Side-chain replacements in a nanobody against a Moorena exonuclease domain

The target was an exonuclease domain-containing protein from an unclassified Moorena, possibly just one domain of it. The binder was a 122-residue nanobody, numbered sequentially rather than by an antibody scheme.

Target sequence: MVDIESTCWEPSPPERQVSEIIEIGVASLDINNLTSRKDKTMTIKPVDSQVSEFCTKLTGITQDLVDLEGIPFKKGCEILEQEHDSKELVWASWGDYDREMFQSQCKRTETSYPFKKKHINISCLFAIAQKLNRETSIPKALEILGLNFDGSLHRGIDDAYNAARLLGHMLLNFNHDDTTKES

Starting nanobody: QVQLQESGGGLVQAGGSLRLSCAASGNIDDIISTGWYRQAPGKEREFVASILYNGATLYADSVKGRFTISRDNAKNTVYLQMNSLKPEDTAVYYCAVWLFRGSSSSPGPAYWGQGTQVTVSS

Predicted complex (target, then binder):
Amino acid sequence: MVDIESTCWEPSPPERQVSEIIEIGVASLDINNLTSRKDKTMTIKPVDSQVSEFCTKLTGITQDLVDLEGIPFKKGCEILEQEHDSKELVWASWGDYDREMFQSQCKRTETSYPFKKKHINISCLFAIAQKLNRETSIPKALEILGLNFDGSLHRGIDDAYNAARLLGHMLLNFNHDDTTKES
Amino acid sequence: QVQLQESGGGLVQAGGSLRLSCAASGNIDDIISTGWYRQAPGKEREFVASILYNGATLYADSVKGRFTISRDNAKNTVYLQMNSLKPEDTAVYYCAVWLFRGSSSSPGPAYWGQGTQVTVSS
């Protein structure tokens, strides 16, 4: 599971600025035992945008943080490949935004895409499994299952972790449905 | 599919006050922020204020200290209290909502109200 935060604006970006990834959170789900863990948080330094007041209020990420601790985007992608086997493992996110941002930013910066082409949108899967008319937020999905959010909302690592927990719960229920044919 | 109903506009003398309301209905669980925008005749639409799902607020510099945005979660309604009104505040005021993070519909908010006229006379 991967979750990102990006530079963002209300209502729109200033002239000559584009949305860029500024945080990457990585969590994993062991499909065999359905346990989740928090693996990595990376701060990414934007080069074509600045962190707006809106972005900081939404994400908690400040311009000072990205200036002090941000690594280059290309380096973040290398870490995903080398430390998290991102080209070898199945990758997923809550919604399509994370995939779209990586695709666009890798193309714009001529960075090697760190994932397989195939991607799992967990929010779409959750909506189908719960027979909802639309995709929901992570907090709402947890509420539907009677679970509490673990960690801090809009921190990439915590969002990724809770999305992994939601996937684990769905996989447990799929196996239960298969066993209901007994008798 | 969010429906927004604005109210509270009207005519007021300079130095006076108005309170705008934006009532949201429909699929409101995914609203990340609710904002107020305004458009004066012959000008582009501009940001006024917004309130995020977590209670954080943002204001345009031109209204800081005079305008206050607030939310009543029980009524799914966002208010804009406008004090010390000036003739340059005259505009059509629009309510708008942003939805679910990662839902890329456009660079602007996903849903807009019809607008309410605010006129400040000298």
């Amino acid at each position: 599971m991967v979750d990102i935060e990006s530079t963002c604006w209300e209502p729109s970006p200033p002239e000559r600025q584009v949305s860029e990834i500024i945080e990457i959170g990585v969590a994993s789900l062991d499909i065999n035992n359905l346990t989740s863990r928090k693996d990595k948080t990376m701060t990414i330094k934007p080069v074509d945008s600045q962190v707006s007041e809106f972005c900081t209020k939404l994400t908690g990420i400040t311009q000072d943080l990205v200036d002090l601790e941000g690594i280059p985007f290309k380096k973040g992608c290398e870490i995903l490949e080398q430390e998290h086997d991102s080209k070898e493992l199945v990758w997923a996110s809550w919604g399509d935004y994370d995939r779209e941002m990586f695709q666009s930013q890798c193309k714009r910066t001529e960075t090697s895409y760190p994932f397989k082409k195939k991607h799992i949108n967990i929010s779409c899967l959750f909506a189908i499994a719960q027979k909802l008319n639309r995709e929901t937020s992570i907090p709402k999905a947890l509420e539907i299952l009677g679970l509490n959010f673990d960690g801090s909302l809009h921190r990439g690592i915590d969002d990724a972790y809770n999305a992994a927990r939601l996937l684990g719960h769905m996989l447990l229920n799929f196996n239960h449905d298969d066993t209901t044919k007994e008798s | 599919q969010v429906q927004l109903q604005e109210s509270g506009g009207g005519l007021v003398q300079a130095g006076g006050s108005l309170r705008l309301s934006c009532a949201a209905s429909g699929n409101i669980d995914d609203i990340i922020s609710t904002g107020w925008y305004r458009q004066a005749p012959g000008k582009e639409r501009e940001f006024v204020a917004s309130i995020l799902y977590n209670g954080a607020t943002l204001y345009a510099d031109s209204v800081k200290g005079r305008f206050t945005i607030s939310r009543d979660n029980a009524k799914n309604t966002v208010y804009l209290q406008m004090n010390s009104l000036k003739p340059e505040d005259t505009a059509v005021y629009y309510c708008a909502v942003w939805l679910f993070r990662g839902s890329s519909s456009s660079p602007g908010p996903a849903y807009w109200g019809q607008g309410t006229q605010v006129t400040v006379s000298s």

The site spanned the target's acidic D3 and E5, a loop carrying E10 and P11, a helix presenting F54, K57 and L58, and loops around R134 and H154. Initially, the binder's CDR2 lay against the helix, CDR1 reached R134, and CDR3 met the acidic residues and P11. All structures and binding effects here were model predictions, and experiments might show otherwise.

1. A to D at position 56 left predicted binding essentially unchanged. Both side chains rested against target K57 from CDR2, and the new carboxylate formed no salt bridge with it. The pose shifted, and binder Y53 lost its hydrogen bond to target H154. The starting sequence remained the working design.

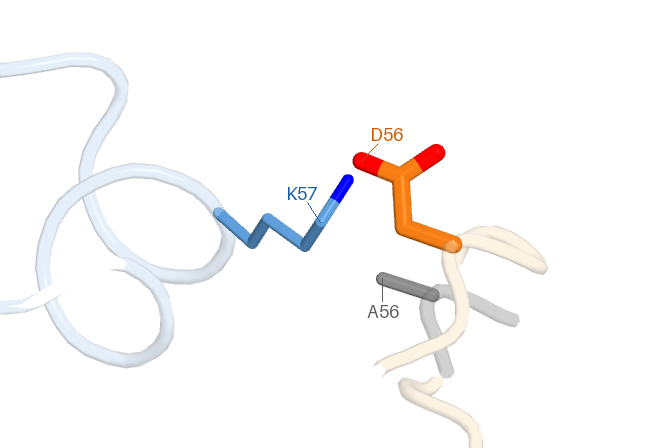
A to D at position 56 beside target K57, with the old side chain gray, the new one orange and target residues blue. In every panel, a dashed line is a polar contact in that particular model; the text counts only contacts that most of the models share.

2. S to T at position 33, A to V at 56 and W to R at 98 were together predicted to be deleterious. Binder S33 had grazed target E10 and F54, A56 had met target K57, and W98 had lain against target E10 and P11. No reliable pose emerged, so the loss could not be traced, and the candidate was dropped.

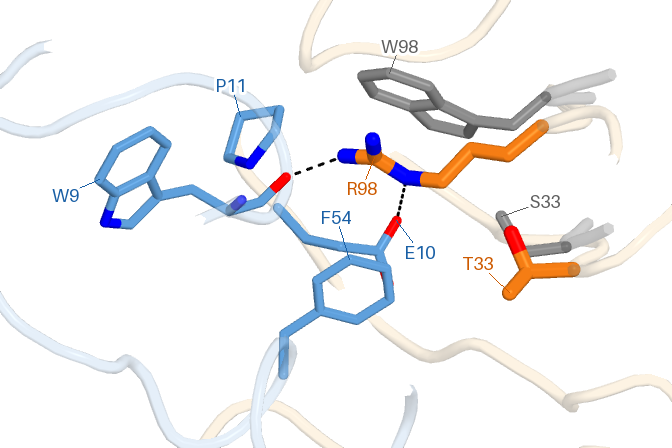
W to R at position 98 and S to T at 33, with target W9, E10, P11 and F54.

3. W to L at position 98 improved predicted binding. In CDR3, the tryptophan had covered target E10 and P11, whereas leucine touched only E10. The pose shifted, and binder F100, S103 and S104 gained contacts with target H154, W94 and Y97, respectively. The smaller side chain may have let the loop settle more closely. This became the working design.

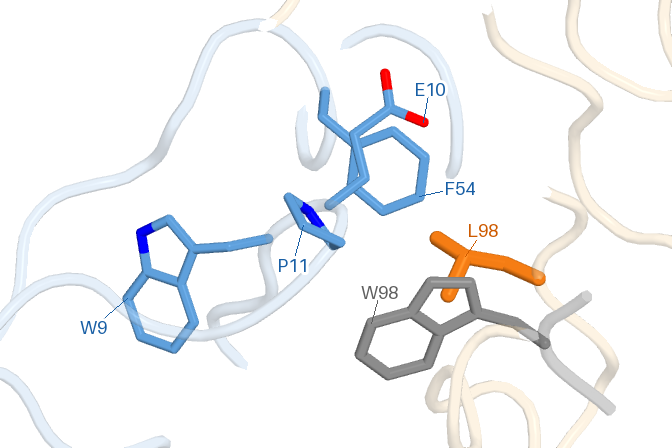
W to L at position 98, with target W9, E10, P11 and F54.

4. With I to L at position 32, L to R at 98 and S to Y at 105, predicted affinity decreased. The arginine added a salt bridge to target E10 and a hydrogen bond to the target W9 backbone. However, position 32 lost target F54, and Y105 found no stable contact where serine had hydrogen-bonded to target E5. Those losses may have outweighed the new charge pair. None of the replacements was kept.

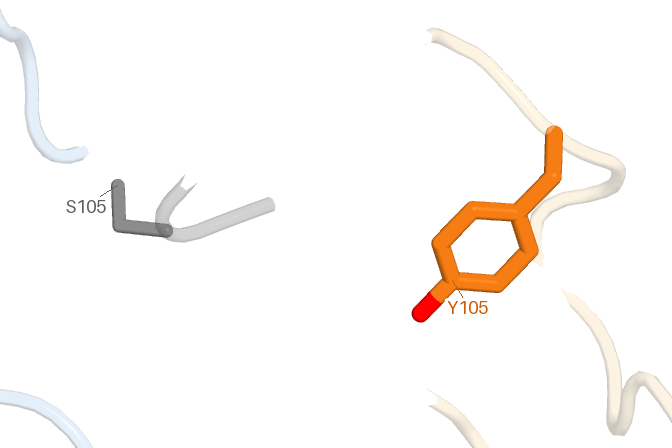
S to Y at position 105, with the old binder overlaid on the new pose and no target residue near enough to draw.

5. I to A at position 32, A to D at 56 and S to P at 106 were jointly expected to enhance affinity. Proline kept serine's contact with target Y97 and added target C8, possibly also stiffening CDR3. Alanine gave up most of isoleucine's packing on target F54 and L58, but binder S33 and F100, respectively, gained contacts with them. D56 only brushed target K57, and binder Y53 gained a hydrogen bond to the target L58 backbone. This candidate could not apportion the credit, and all three replacements entered the working design.

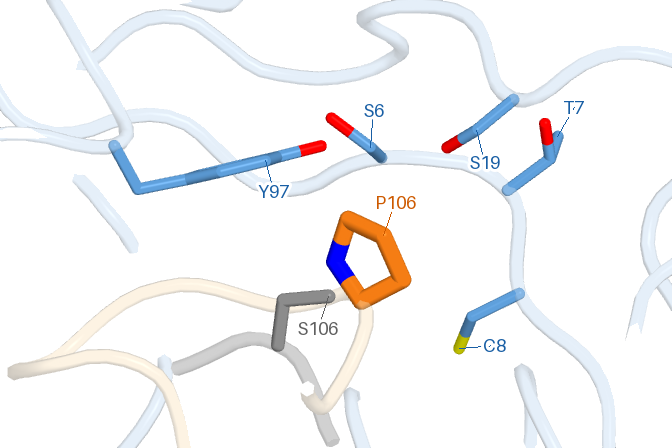
S to P at position 106, with target S6, T7, C8, S19 and Y97.

6. S to P at position 104 sharply reduced predicted binding. This CDR3 serine had touched target Y97 and hydrogen-bonded to target D98. Proline reached target Y97, E100 and M101, but it has neither a hydroxyl nor a backbone NH to donate. The pose moved, and binder D30 and Y53 also lost hydrogen bonds, suggesting that the loop accommodated the ring poorly. Serine stayed.

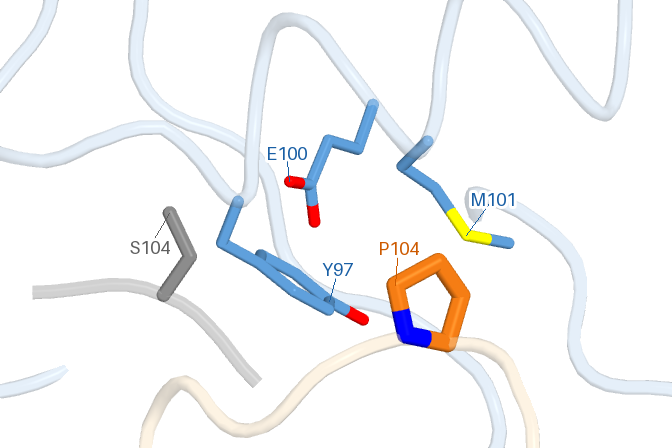
S to P at position 104 near target Y97, E100 and M101, with the old binder overlaid on the new pose.

7. The combination of D to S at position 30, F to Y at 100 and S to R at 104 was predicted to be neutral. Position 30 lost its hydrogen bond to target S137, and position 100 kept target L58 but lost H154. Arginine exchanged the bond to target D98 for one to the target L153 backbone. Gains and losses may have cancelled, and the working design stood.

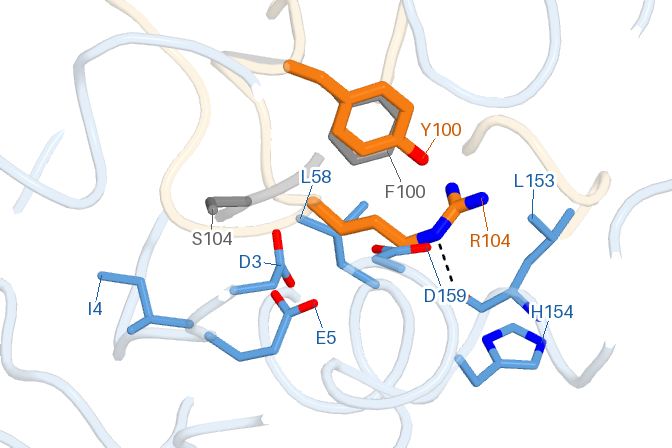
S to R at position 104 and F to Y at 100, with target residues including E5, L58, L153 and H154.

8. Y to W at position 53, D to A at 56 and P to S at 106 produced a large decrease in predicted affinity. Tryptophan still met target L153 and H154 but, lacking tyrosine's hydroxyl, lost the bond to the target L58 backbone. Alanine rested on target K57, while serine gave up proline's contacts with target C8 and Y97. The pose shifted, no single cause was isolated, and the candidate was set aside.

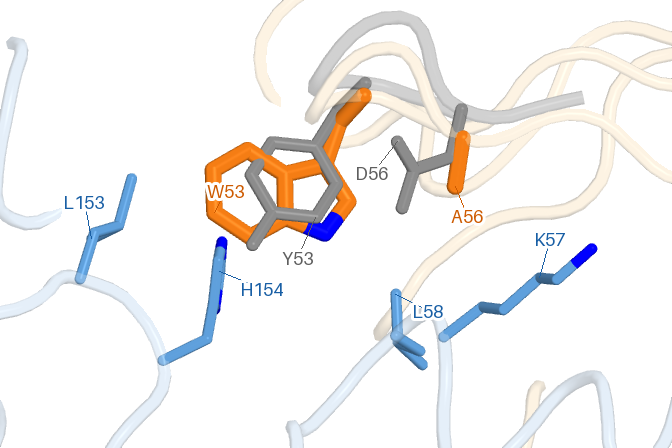
Y to W at position 53 and D to A at 56, with target K57, L58, L153 and H154.

9. S to N at position 50, Y to F at 53 and P to W at 106 were expected to reduce affinity greatly. Asparagine preserved the hydrogen bond to target E10, but phenylalanine could not make tyrosine's bond to the target L58 backbone. Tryptophan spread beyond target C8 and Y97 to T7, W9 and S19, while binder S104 lost its bond to target D98. Broader contact apparently did not compensate, and the set was discarded.

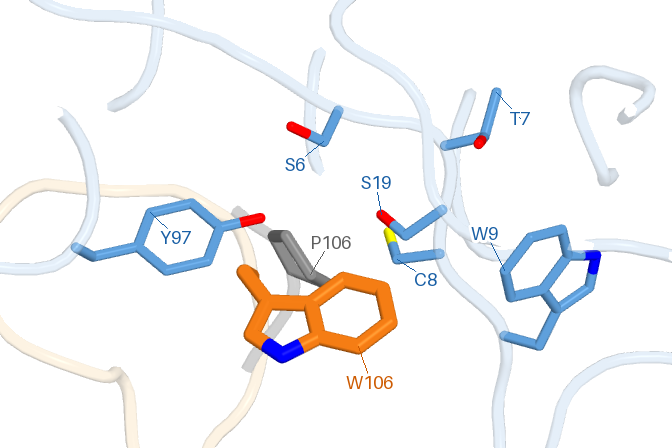
P to W at position 106, with target S6, T7, C8, W9, S19 and Y97.

10. L to R at position 98, on its own, was predicted to be deleterious. Leucine had by now nestled against target E10, P11 and F54. Arginine formed a salt bridge with E10 and hydrogen bonds to the target backbone at W9 and P11, but binder S33, S103 and S105 lost contacts. Fitting a long, charged side chain here may have cost more than those bonds returned. Leucine was retained.

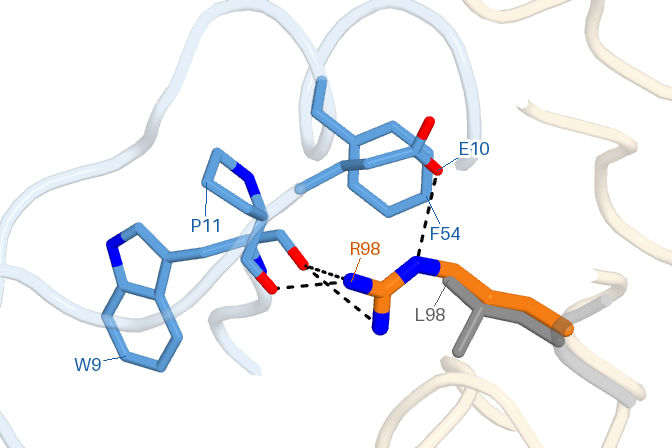
L to R at position 98, with target W9, E10, P11 and F54.

11. After G to A at position 102, predicted affinity decreased steeply. Glycine had only skimmed target W94, and alanine only skimmed target Y97. Yet the pose moved, and neighboring binder S103 lost its hydrogen bond to target D3 and its contact with target I138. CDR3 may have needed a backbone shape that glycine adopts more easily, so the loss was plausibly indirect. Glycine remained.

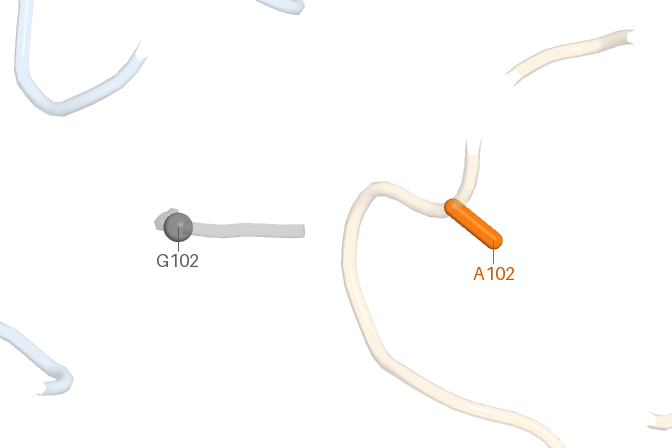
G to A at position 102, with the old binder overlaid on the new pose and no target residue within drawing range.

12. A to S at position 32, L to F at 52 and L to R at 98 reduced predicted binding severely. Binder A32 had scarcely met the target, L52 had sat against target F54, K57 and L58, and L98 against target E10, P11 and F54. The candidate had no dependable pose to explain the result and was not kept. Only the arginine had been tested alone.

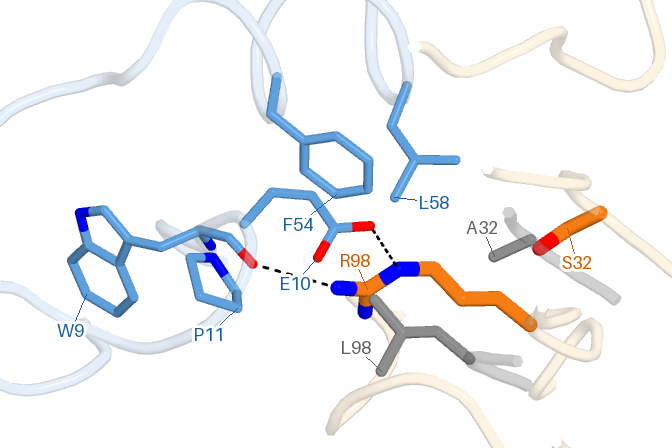
L to R at position 98 and A to S at 32, with target W9, E10, P11, F54 and L58.

13. P to S at position 106, this time alone, was predicted to be strongly deleterious. Serine made no lasting contact where proline had met target C8 and Y97. The pose shifted, and binder D30, S33 and Y53 lost interactions in the other loops. This suggested that proline helped seat the whole nanobody, contributed to candidate 5's gain, and could explain much of candidate 8's loss. It stayed in place.

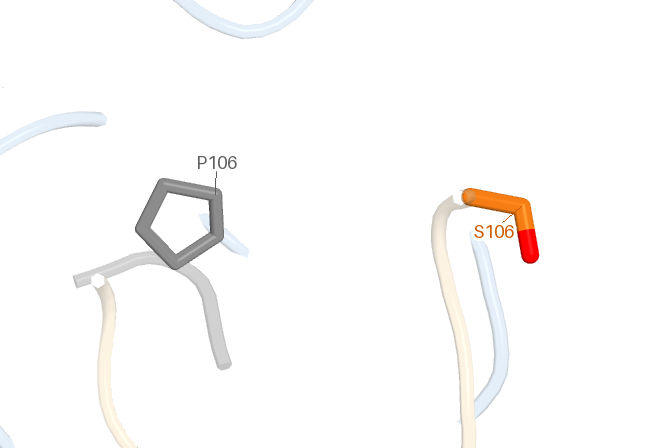
P to S at position 106, with the old binder overlaid on the new pose and no target residue close enough to show.

14. A to P at position 110 increased predicted affinity. Alanine, late in CDR3, had hardly reached target P11, whereas proline packed against it with no other contacts changing. The compact ring probably filled a small gap and may have steadied the loop. The replacement joined the working design.

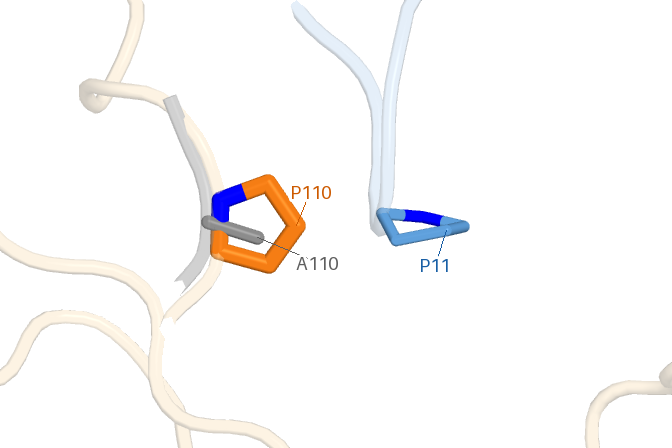
A to P at position 110, beside target P11.

15. P to Y at position 110 was expected to reduce affinity. Despite its size, tyrosine only glanced off target E10 and P11, and binder framework residue W112 lost its own contact with P11. With alanine and tyrosine both behind proline, shape or rigidity seemed more important than bulk. Proline was kept.

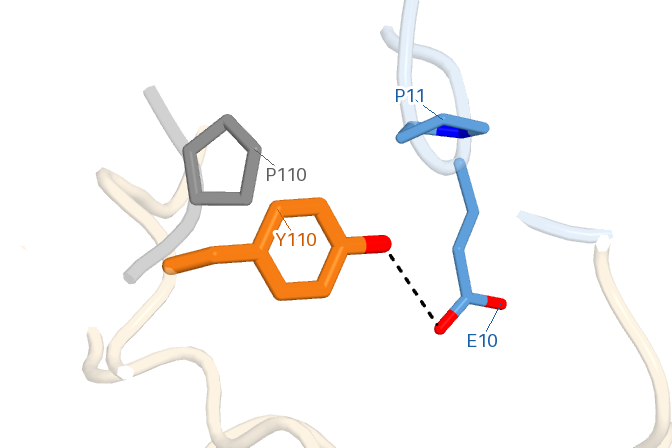
P to Y at position 110, with target E10 and P11.

Candidate 14 was the best overall, with a confidently modelled interface and greatly improved predicted binding over the start. It carried I to A at position 32, A to D at 56, W to L at 98, S to P at 106 and A to P at 110.

Final nanobody: QVQLQESGGGLVQAGGSLRLSCAASGNIDDIASTGWYRQAPGKEREFVASILYNGDTLYADSVKGRFTISRDNAKNTVYLQMNSLKPEDTAVYYCAVLLFRGSSSPPGPPYWGQGTQVTVSS

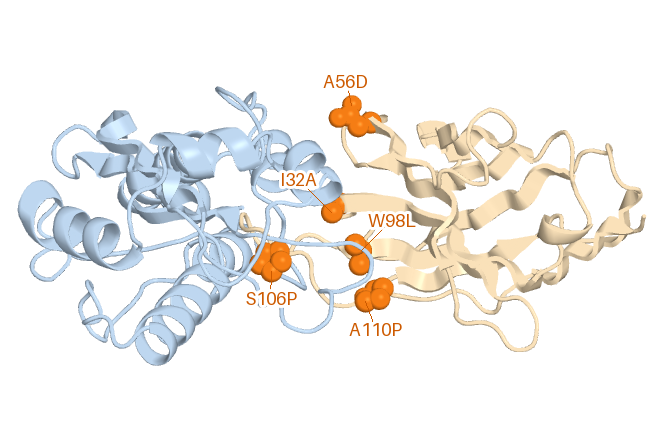
The final complex, with the target pale blue, the binder pale orange and side chains differing from the start as orange spheres.

For this target, the predictions favored compact nonpolar side chains along its C8 to P11 loop: leucine at binder position 98 and prolines at 106 and 110. They also favored a glycine at 102, followed by serines at 103 to 105 that hydrogen-bonded to target D3, D98, E5 and S6, although neutral candidate 7 included arginine at 104. Binder L52, L58, F100 and P107 covered the target's F54 to L58 helix, and Y53 bonded to its backbone, while binder S33 and S50 bonded to target E10. These contacts looked worth preserving, though their individual value was not isolated. The replacements to avoid, by the same predictions, were arginine or a return to tryptophan at 98, alanine at 102, proline at 104, serine at 106 and tyrosine at 110.